Side-chain substitutions in a minibinder against a DUF1249 domain-containing protein

The starting design is a 76-residue minibinder that lays its first helix along the target, a DUF1249 domain-containing protein, with nearby loops and strands adding contacts. Every structure and every change in binding described here is a computed prediction, not a measurement.

Target sequence: MIKDVKRQRYQFDLAALQRLAAVNYAALLKVVAQMKQGGERLIKVGQHLHFRVAVLQRAPYTTDIRIKQQALNKQLPGLVEAELEVRLYHDAQLAEVTRSQHVQRLQPVYQQPNPAMHQSNEKFQVNKFLQEWLELIRERGLATEY

Starting design: MLELIYKIERMLLRIIATPPGPLRIKVEKDGEWYYLYIYYRGRKYTVRFKLDDEETLKKGLKKIEEVKEIVERESQ

A model of the two together, with the target as the first chain:
């Protein structure tokens, strides 16, 4: 009676998460490089999308950041109000998402094979979402003027 | 299934981030179906799926990827 939990598509890889965290650190550090604690910056991506980035706290070894994804137009539901809080660890050069709100607006319907595996997969997916935000900011660079 | 929903949401985000031009997006729910309407340059594109039906999510993902390519190409 051996349950084969490994037959589920469990692809959580700590090394992959760490690589993603390092990529996000480098990208996010550039976004906040000139910002002071308590500062806030509006980054426009196209005509309809804003990222509002705030530096919540700067400490010797960490920086706490809040990023809100907002739409200029109320006819763009879904991702418009998603929020991430991210901690940069300067000694490790890694970014960690410490809080997420409304990142997934279309609720998934799935069977839960393992709560621990589910939590790990969500952590990875949230960090992928942060990477996508940071790539859009970099690629579409229209909103760095603030 | 979770991954498919995230992929659709990331494709929508890419469409929203398209360079300046007339773009509207509307989401409607009819029963279990989600209808995502994308209006770009006088054309209407429809993507639909059920959140609890993997086959419709796969088809929806394929469709929204096609729409993303069209929007990116026509925004040049």
């Amino acid at each position: 009676m051996i349950k084969d939990v490994k037959r589920q598509r469990y692809q959580f890889d700590l090394a992959a998460l760490q690589r993603l965290a390092a990529v996000n650190y480098a990208a996010l550090l550039k976004v906040v490089a000139q910002m002071k604690q308590g500062g806030e910056r509006l980054i426009k991506v196209g005509q309809h999308l804003h990222f509002r980035v705030a530096v919540l706290q700067r400490a010797p070894y960490t920086t706490d950041i809040r990023i809100k994804q907002q739409a200029l137009n109320k006819q763009l539901p879904g991702l418009v109000e998603a929020e991430l809080e991210v901690r940069l660890y300067h000694d490790a050069q890694l970014a960690e998402v410490t809080r997420s709100q409304h990142v997934q607006r279309l609720q998934p319907v799935y069977q839960q094979p393992n709560p621990a595996m589910h939590q790990s997969n969500e952590k990875f997916q949230v960090n992928k979402f942060l990477q996508e935000w940071l790539e859009l900011i970099r690629e579409r660079g229209l909103a760095t003027e603030y | 299934m979770l991954e498919l929903i995230y992929k659709i949401e990331r494709m929508l985000l890419r469409i929203i981030a398209t360079p300046p031009g007339p773009l509207r997006i509307k989401v409607e729910k009819d029963g279990e179906w989600y209808y995502l309407y994308i209006y770009y340059r006088g054309r209407k594109y429809t993507v639909r799926f059920k959140l609890d039906d993997e086959e419709t999510l796969k088809k929806g993902l394929k469709k929204i990827e096609e729409v993303k390519e069209i929007v990116e190409r026509e925004s040049q």

Early in the binder's helix, Ile5, Tyr6 and Glu9 meet the target loop running from Gln104 to Pro108, which the binder's Phe49 and Leu51 also touch. Further along, binder Arg10, Leu13, Arg14 and Ala17 face a target helix that carries hydrophobic Phe129 and Leu136 beside acidic Glu132, Glu135 and Glu139. The binder's next loop and strand reach target Gln47, His48, Gln75 and Leu76. Each variant below alters the binder and is compared with the parent sequence, meaning the best design up to that point.

1. The substitution p.Met1Arg places a positive charge at the binder's N-terminus, where methionine has no steady contact with the target. It is predicted to be neutral, and the parent sequence stays. The variant cannot be placed reliably on the target, so any contacts of the arginine are unknown.

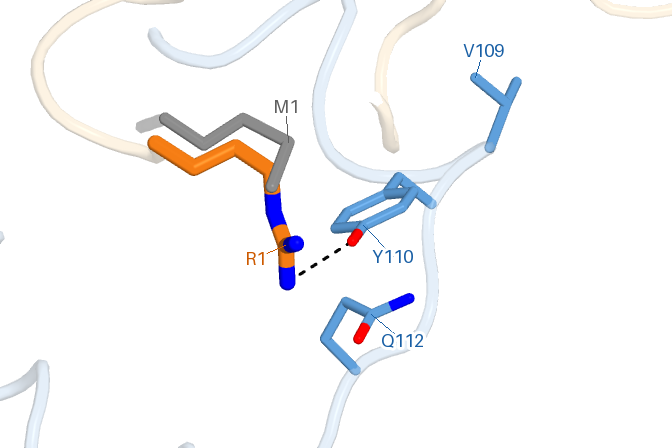
The site of p.Met1Arg, with the old side chain in gray, the new one in orange, and target Val109, Tyr110 and Gln112 in blue. Here and below, any dashes link polar atoms that lie close in one sampled model; a bond that most other predictions lack is treated as absent in the text.

2. In the binder's second strand, p.Tyr34Trp enlarges an aromatic residue that only grazes target Leu106. Predicted affinity is essentially unchanged, and tyrosine remains. The modelled complex is too uncertain to show what the larger ring does.

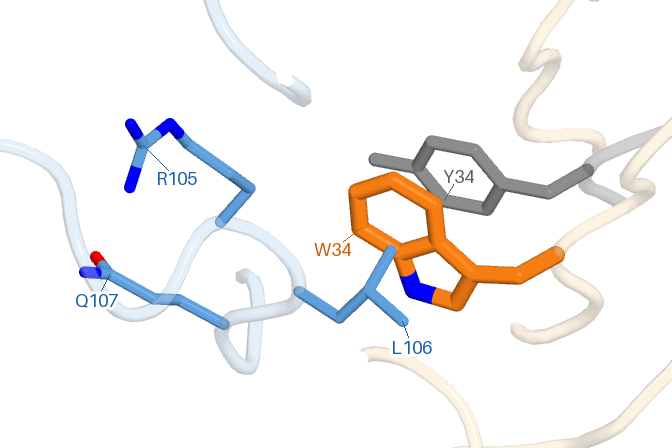
The substitution p.Tyr34Trp with target Arg105, Leu106 and Gln107.

3. At the same position, p.Tyr34Asp replaces the ring near target Leu106 with a short acid. This is predicted to be neutral and is not kept. The aspartate makes no lasting contact, while elsewhere binder Leu23 gains packing on target Leu76. Since such different side chains fare alike, position 34 probably contributes little to the interface.

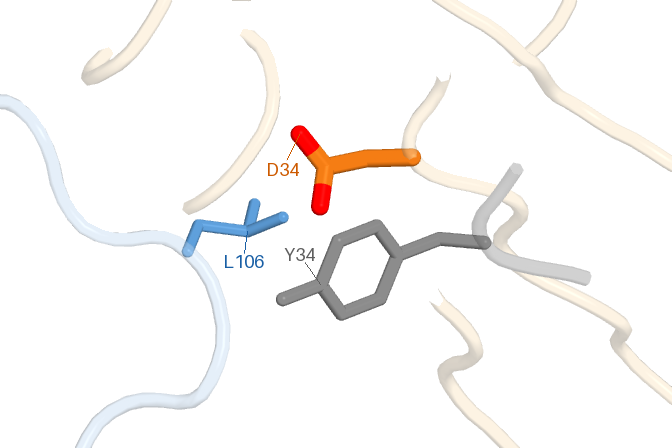
The substitution p.Tyr34Asp with target Leu106.

4. With p.Met1Leu, a branched hydrophobic residue replaces the unengaged terminal methionine. Predicted binding stays about level, so methionine is retained. Leucine finds no steady partner either, suggesting that the terminus lies outside the working interface.

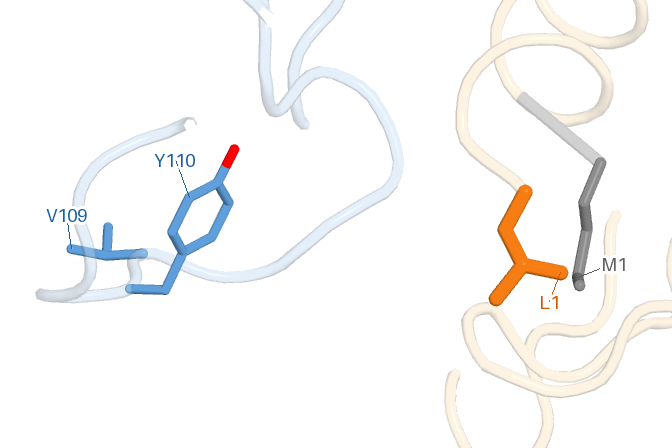
The site of p.Met1Leu, shown with target Val109 and Tyr110.

5. The substitution p.Leu51Gln puts a polar amide in a binder loop where leucine rests against target Leu106 and Gln107. The predicted effect is neutral, and leucine stays. Glutamine instead lies against target Pro108 and Val109 and hydrogen-bonds to the Val109 backbone, apparently trading one set of contacts for another of similar value.

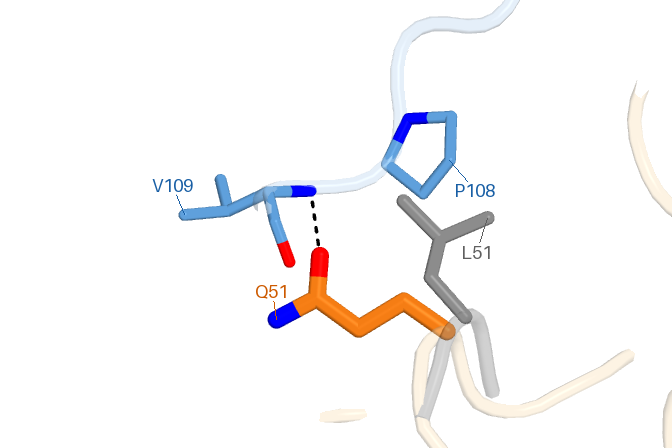
The substitution p.Leu51Gln with target Pro108 and Val109, the old binder superposed on the new pose.

6. In the binder's helix, p.Tyr6Leu removes a ring that contacts target Gln104 and Gln125, along with a hydrogen bond to Gln104. Predicted affinity neither clearly rises nor falls, and the parent sequence stands. No dependable structure emerges, though the outcome hints that tyrosine's particular contacts are dispensable.

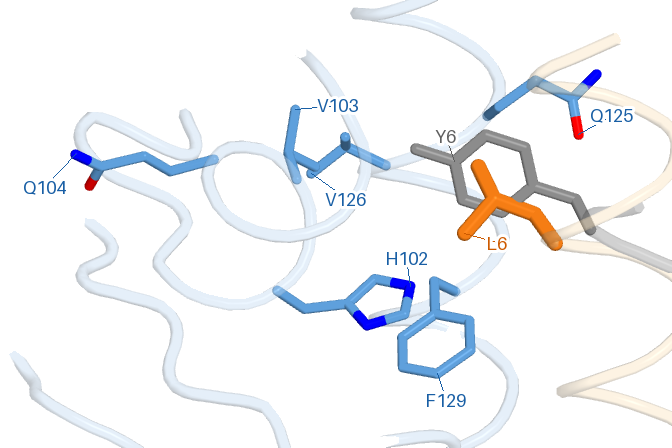
The site of p.Tyr6Leu among target His102, Val103, Gln104, Gln125, Val126 and Phe129.

7. This variant combines p.Leu2Ile, p.Tyr6Trp and p.Thr18Tyr along the binder's helix. In the parent sequence, Leu2 rests on target Glu122, Tyr6 meets target Gln104 and Gln125, and Thr18 just brushes target Arg140. The combination is predicted to strengthen binding and becomes the parent sequence. Trp6 spreads over target Val103, Gln104, Gln125, Val126 and Phe129. Tyr18 lies against target Leu136 and Arg140 and hydrogen-bonds to Glu139, whereas Ile2 only skims target Gln112, His118 and Asn121. Elsewhere, binder Glu9 gains packing on target Gln104 and Arg105. Target Arg140 is no longer close to the like charge of binder Arg14, but loses its hydrogen bond to the backbone of binder Ala17. The new rings plausibly help by covering more surface, although this variant cannot assign credit to any one substitution.

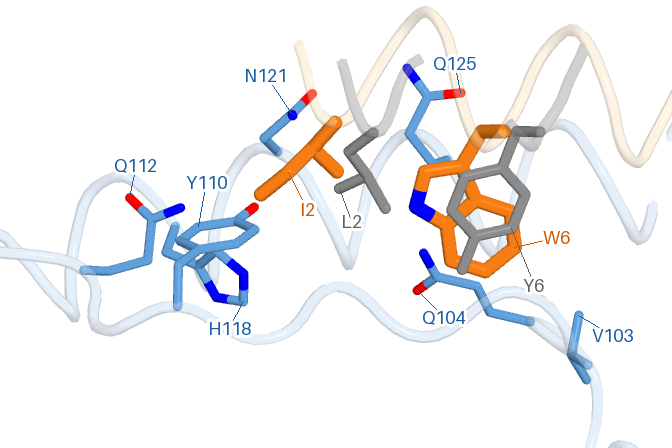
The substitutions p.Tyr6Trp and p.Leu2Ile with target Val103, Gln104, Tyr110, Gln112, His118, Asn121 and Gln125.

8. With p.Ile5Lys, a long, charged side chain replaces an isoleucine seated on target Leu106 and Pro108. Predicted affinity decreases, so isoleucine is kept. The variant's placement is uncertain, but a likely cost is bringing a charge, which prefers water, against a nonpolar patch.

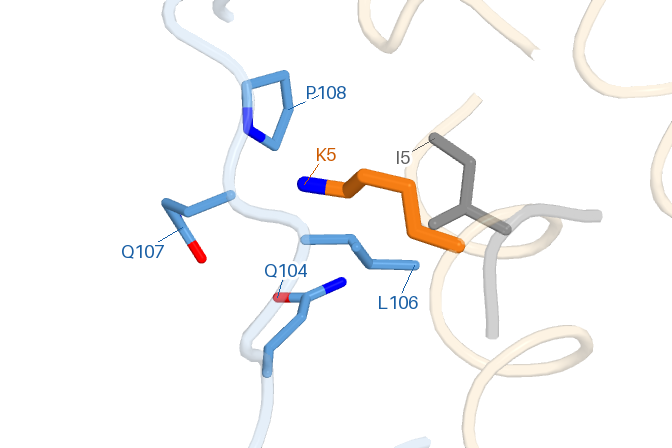
The site of p.Ile5Lys with target Gln104, Leu106, Gln107 and Pro108.

9. The substitution p.Arg14Glu reverses the charge of a residue that lies along target Glu132 and Leu136 and forms salt bridges with Glu132, Glu135 and Glu139. It is predicted to be deleterious and is dropped. There is no trustworthy model of its contacts, but glutamate cannot keep those salt bridges, and their loss is a reasonable explanation.

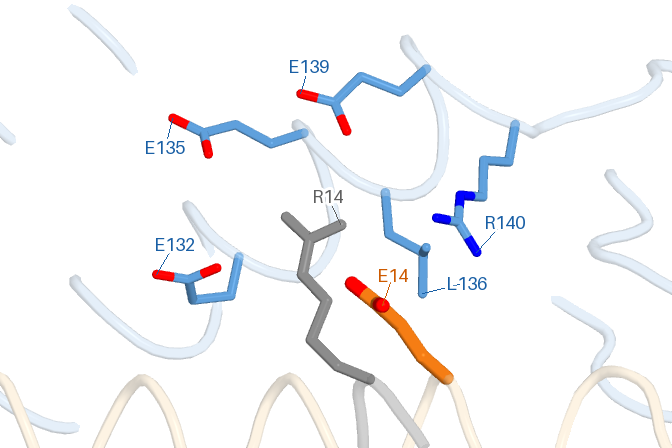
The substitution p.Arg14Glu with target Glu132, Glu135, Leu136, Glu139 and Arg140.

10. Just past the binder's helix, p.Pro19Ala replaces a loop proline in glancing contact with target His48. Predicted affinity increases greatly, and the substitution joins the parent sequence. The backbone of Ala19 now hydrogen-bonds to target His48. Binder Ala17 regains its backbone hydrogen bond to target Arg140 and binder Arg10 gains packing on target Glu132, though binder Arg14 loses its salt bridge to target Glu135. Proline restricts backbone geometry and lacks an amide hydrogen, so its removal may let this segment settle into better hydrogen bonding.

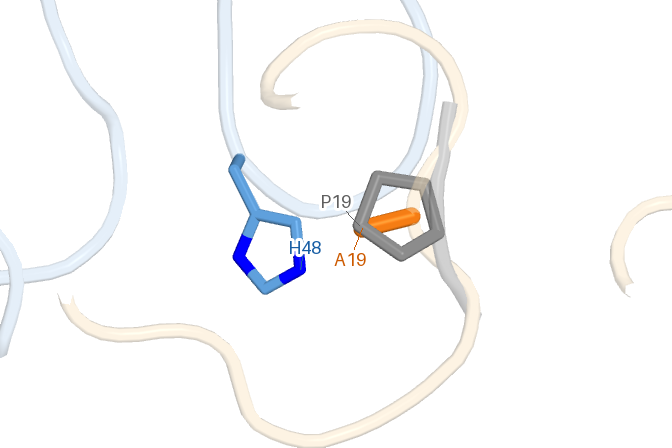
The site of p.Pro19Ala beside target His48.

11. The substitution p.Trp6Ile puts a smaller, branched side chain where tryptophan covers target Val103, Gln104, Gln125, Val126 and Phe129. It is predicted to weaken binding, and tryptophan stays. Isoleucine no longer reaches target Val103 or Val126. Binder Arg10 also loses its hydrogen bond to target Gln125 and its packing on Glu132, ending up near the like charge of target Lys128, while binder Leu13 comes off target Phe129. Together with leucine's failure to improve on tyrosine, this suggests that tryptophan's broad ring fills the site especially well and supports neighbouring contacts.

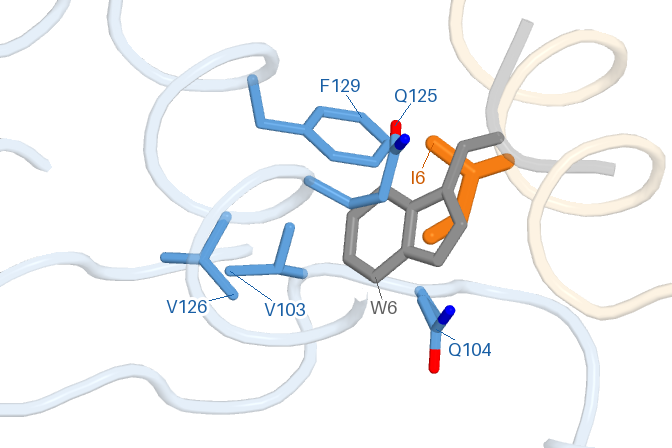
The substitution p.Trp6Ile among target Val103, Gln104, Gln125, Val126 and Phe129.

12. With p.Leu51Phe, an aromatic ring replaces the loop leucine, which in this parent sequence touches target Leu106, Gln107 and Pro108. Predicted affinity decreases sharply, and the variant is set aside. No reliable arrangement is available to explain why. The rigid ring may fit poorly in a space that accepts leucine or flexible glutamine.

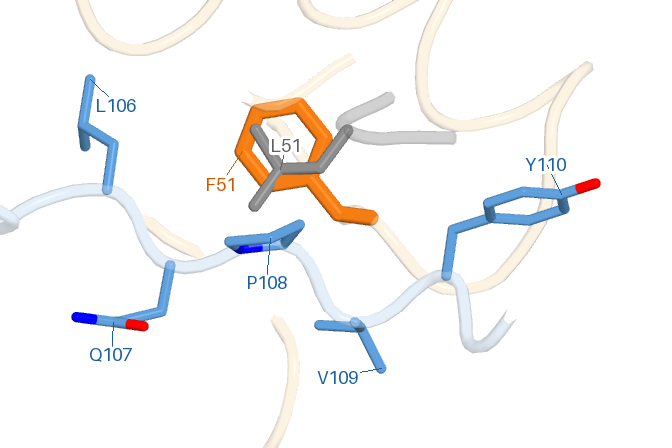
The site of p.Leu51Phe with target Leu106 through Tyr110.

13. The substitution p.Glu9Gln exchanges an acid for an amide of similar size. The glutamate lies against target Gln104, Arg105 and Leu106, hydrogen-bonds to the backbone of Arg105 and Leu106, and forms a salt bridge with Arg105. The change is predicted to be beneficial and is carried forward. Gln9 keeps those backbone hydrogen bonds, adds another to the backbone of target Val103, and still rests on Gln104 and Leu106. The salt bridge disappears, as does the contact of binder Ile16 with target His48. An amide can donate hydrogen bonds as well as accept them, which probably suits this stretch of backbone better than a carboxylate that can only accept.

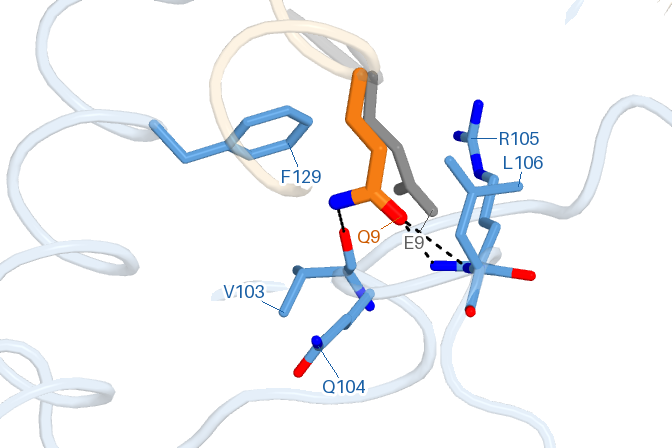
The substitution p.Glu9Gln with target Val103, Gln104, Arg105, Leu106 and Phe129.

14. In the binder loop, p.Leu51Ala shortens the leucine lying on target Leu106 and Gln107 to a methyl side chain. This is predicted to be strongly deleterious, so leucine remains. Alanine makes only faint contact with target Tyr110. Binder Gln9 loses its hydrogen bonds to the backbone of target Arg105 and Leu106, and binder Ala19 loses its bond to target His48. New packing of binder Ile2 on target His118 and binder Ile16 on target His48 evidently does not compensate. With glutamine tolerated in an earlier parent sequence and phenylalanine disfavored, position 51 seems to need a medium-sized side chain to keep the binder seated.

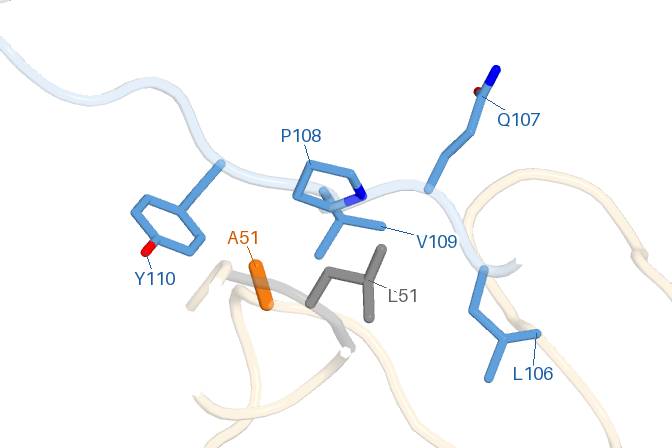
The site of p.Leu51Ala with target Leu106 through Tyr110.

15. In the binder's first strand, p.Glu28Lys reverses a charge that has no regular partner on the target. The substitution is predicted to be neutral and is not adopted. Lysine likewise stays clear of the target, which probably explains the indifference to charge.

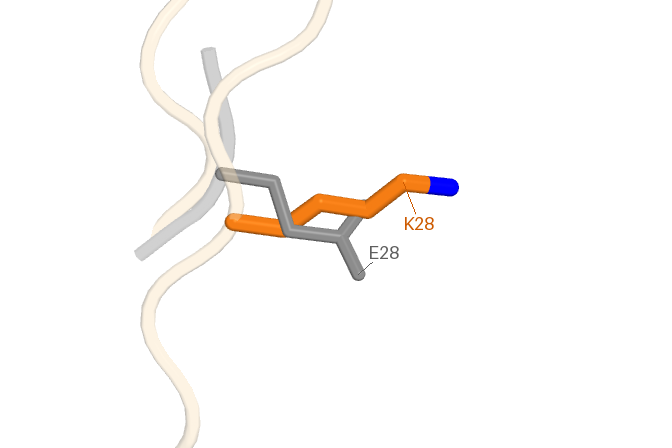
The substitution p.Glu28Lys, with no target residue near enough to draw.

16. With p.Arg14Tyr, an uncharged ring replaces the arginine that rests on target Glu132 and Leu136 and now forms salt bridges with Glu132 and Glu139. It is predicted to weaken binding greatly, and arginine is retained. Tyrosine scarcely reaches target Leu136. Binder Leu13 also loses contact with target Leu49, and binder Ala17 loses its backbone hydrogen bond to target Arg140. Both replacements at position 14 point to a need for a long, positive side chain, although the contacts do not establish why tyrosine costs more than glutamate did in an earlier parent sequence.

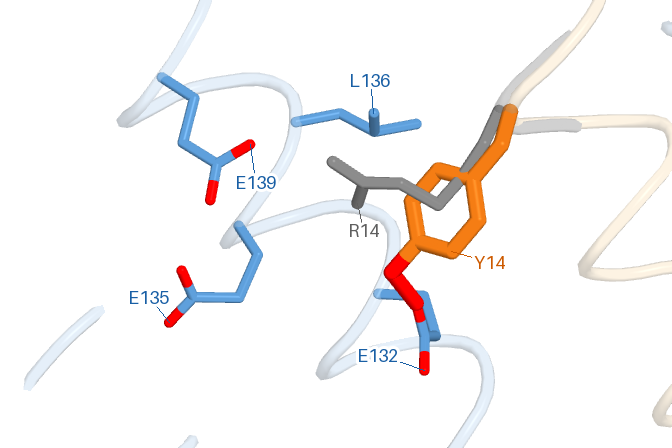
The substitution p.Arg14Tyr with target Glu132, Glu135, Leu136 and Glu139.

The best design overall is variant 13, which carries p.Leu2Ile, p.Tyr6Trp, p.Glu9Gln, p.Thr18Tyr and p.Pro19Ala. Its interface is modelled with confidence, and it is predicted to bind far more strongly than the starting design.

Final design: MIELIWKIQRMLLRIIAYAPGPLRIKVEKDGEWYYLYIYYRGRKYTVRFKLDDEETLKKGLKKIEEVKEIVERESQ

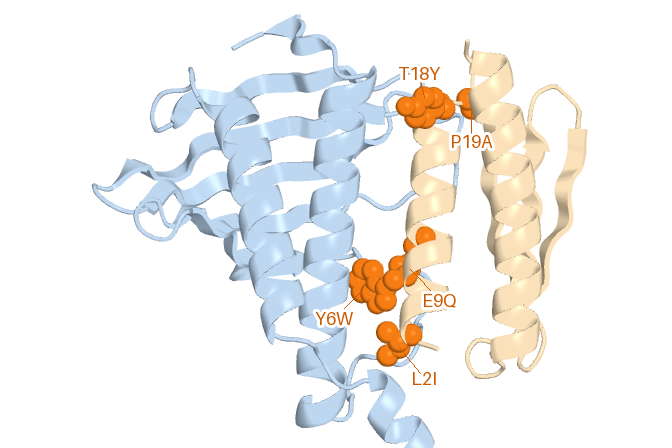
The whole final complex, with the target in pale blue, the binder in pale orange and the side chains that differ from the start as orange spheres.

Against this target, the predictions favor a binder helix that matches each patch it crosses. At binder position 6 they favor a broad aromatic ring reaching target Val103, Val126 and Phe129. Position 9 does better with an amide that pairs with the backbone of target Val103, Arg105 and Leu106, even at the cost of a salt bridge. Position 5 suits a hydrophobic side chain against target Leu106, and position 14 an arginine facing target Glu132 and Glu139. In the loops, the predictions favor alanine over proline at position 19, where the backbone meets target His48, and a medium-sized residue such as leucine at position 51.

Binder Arg10, Leu13, Ile16, Ala17, Tyr18, Gly21, Leu23 and Phe49 complete the modelled interface, though none is tested alone. The substitutions tried at positions 1, 28 and 34 make little predicted difference. The predictions argue against lysine at position 5, shrinking the tryptophan at 6, removing the positive charge at 14, keeping proline at 19, and placing either a very small side chain or a bulky ring at 51.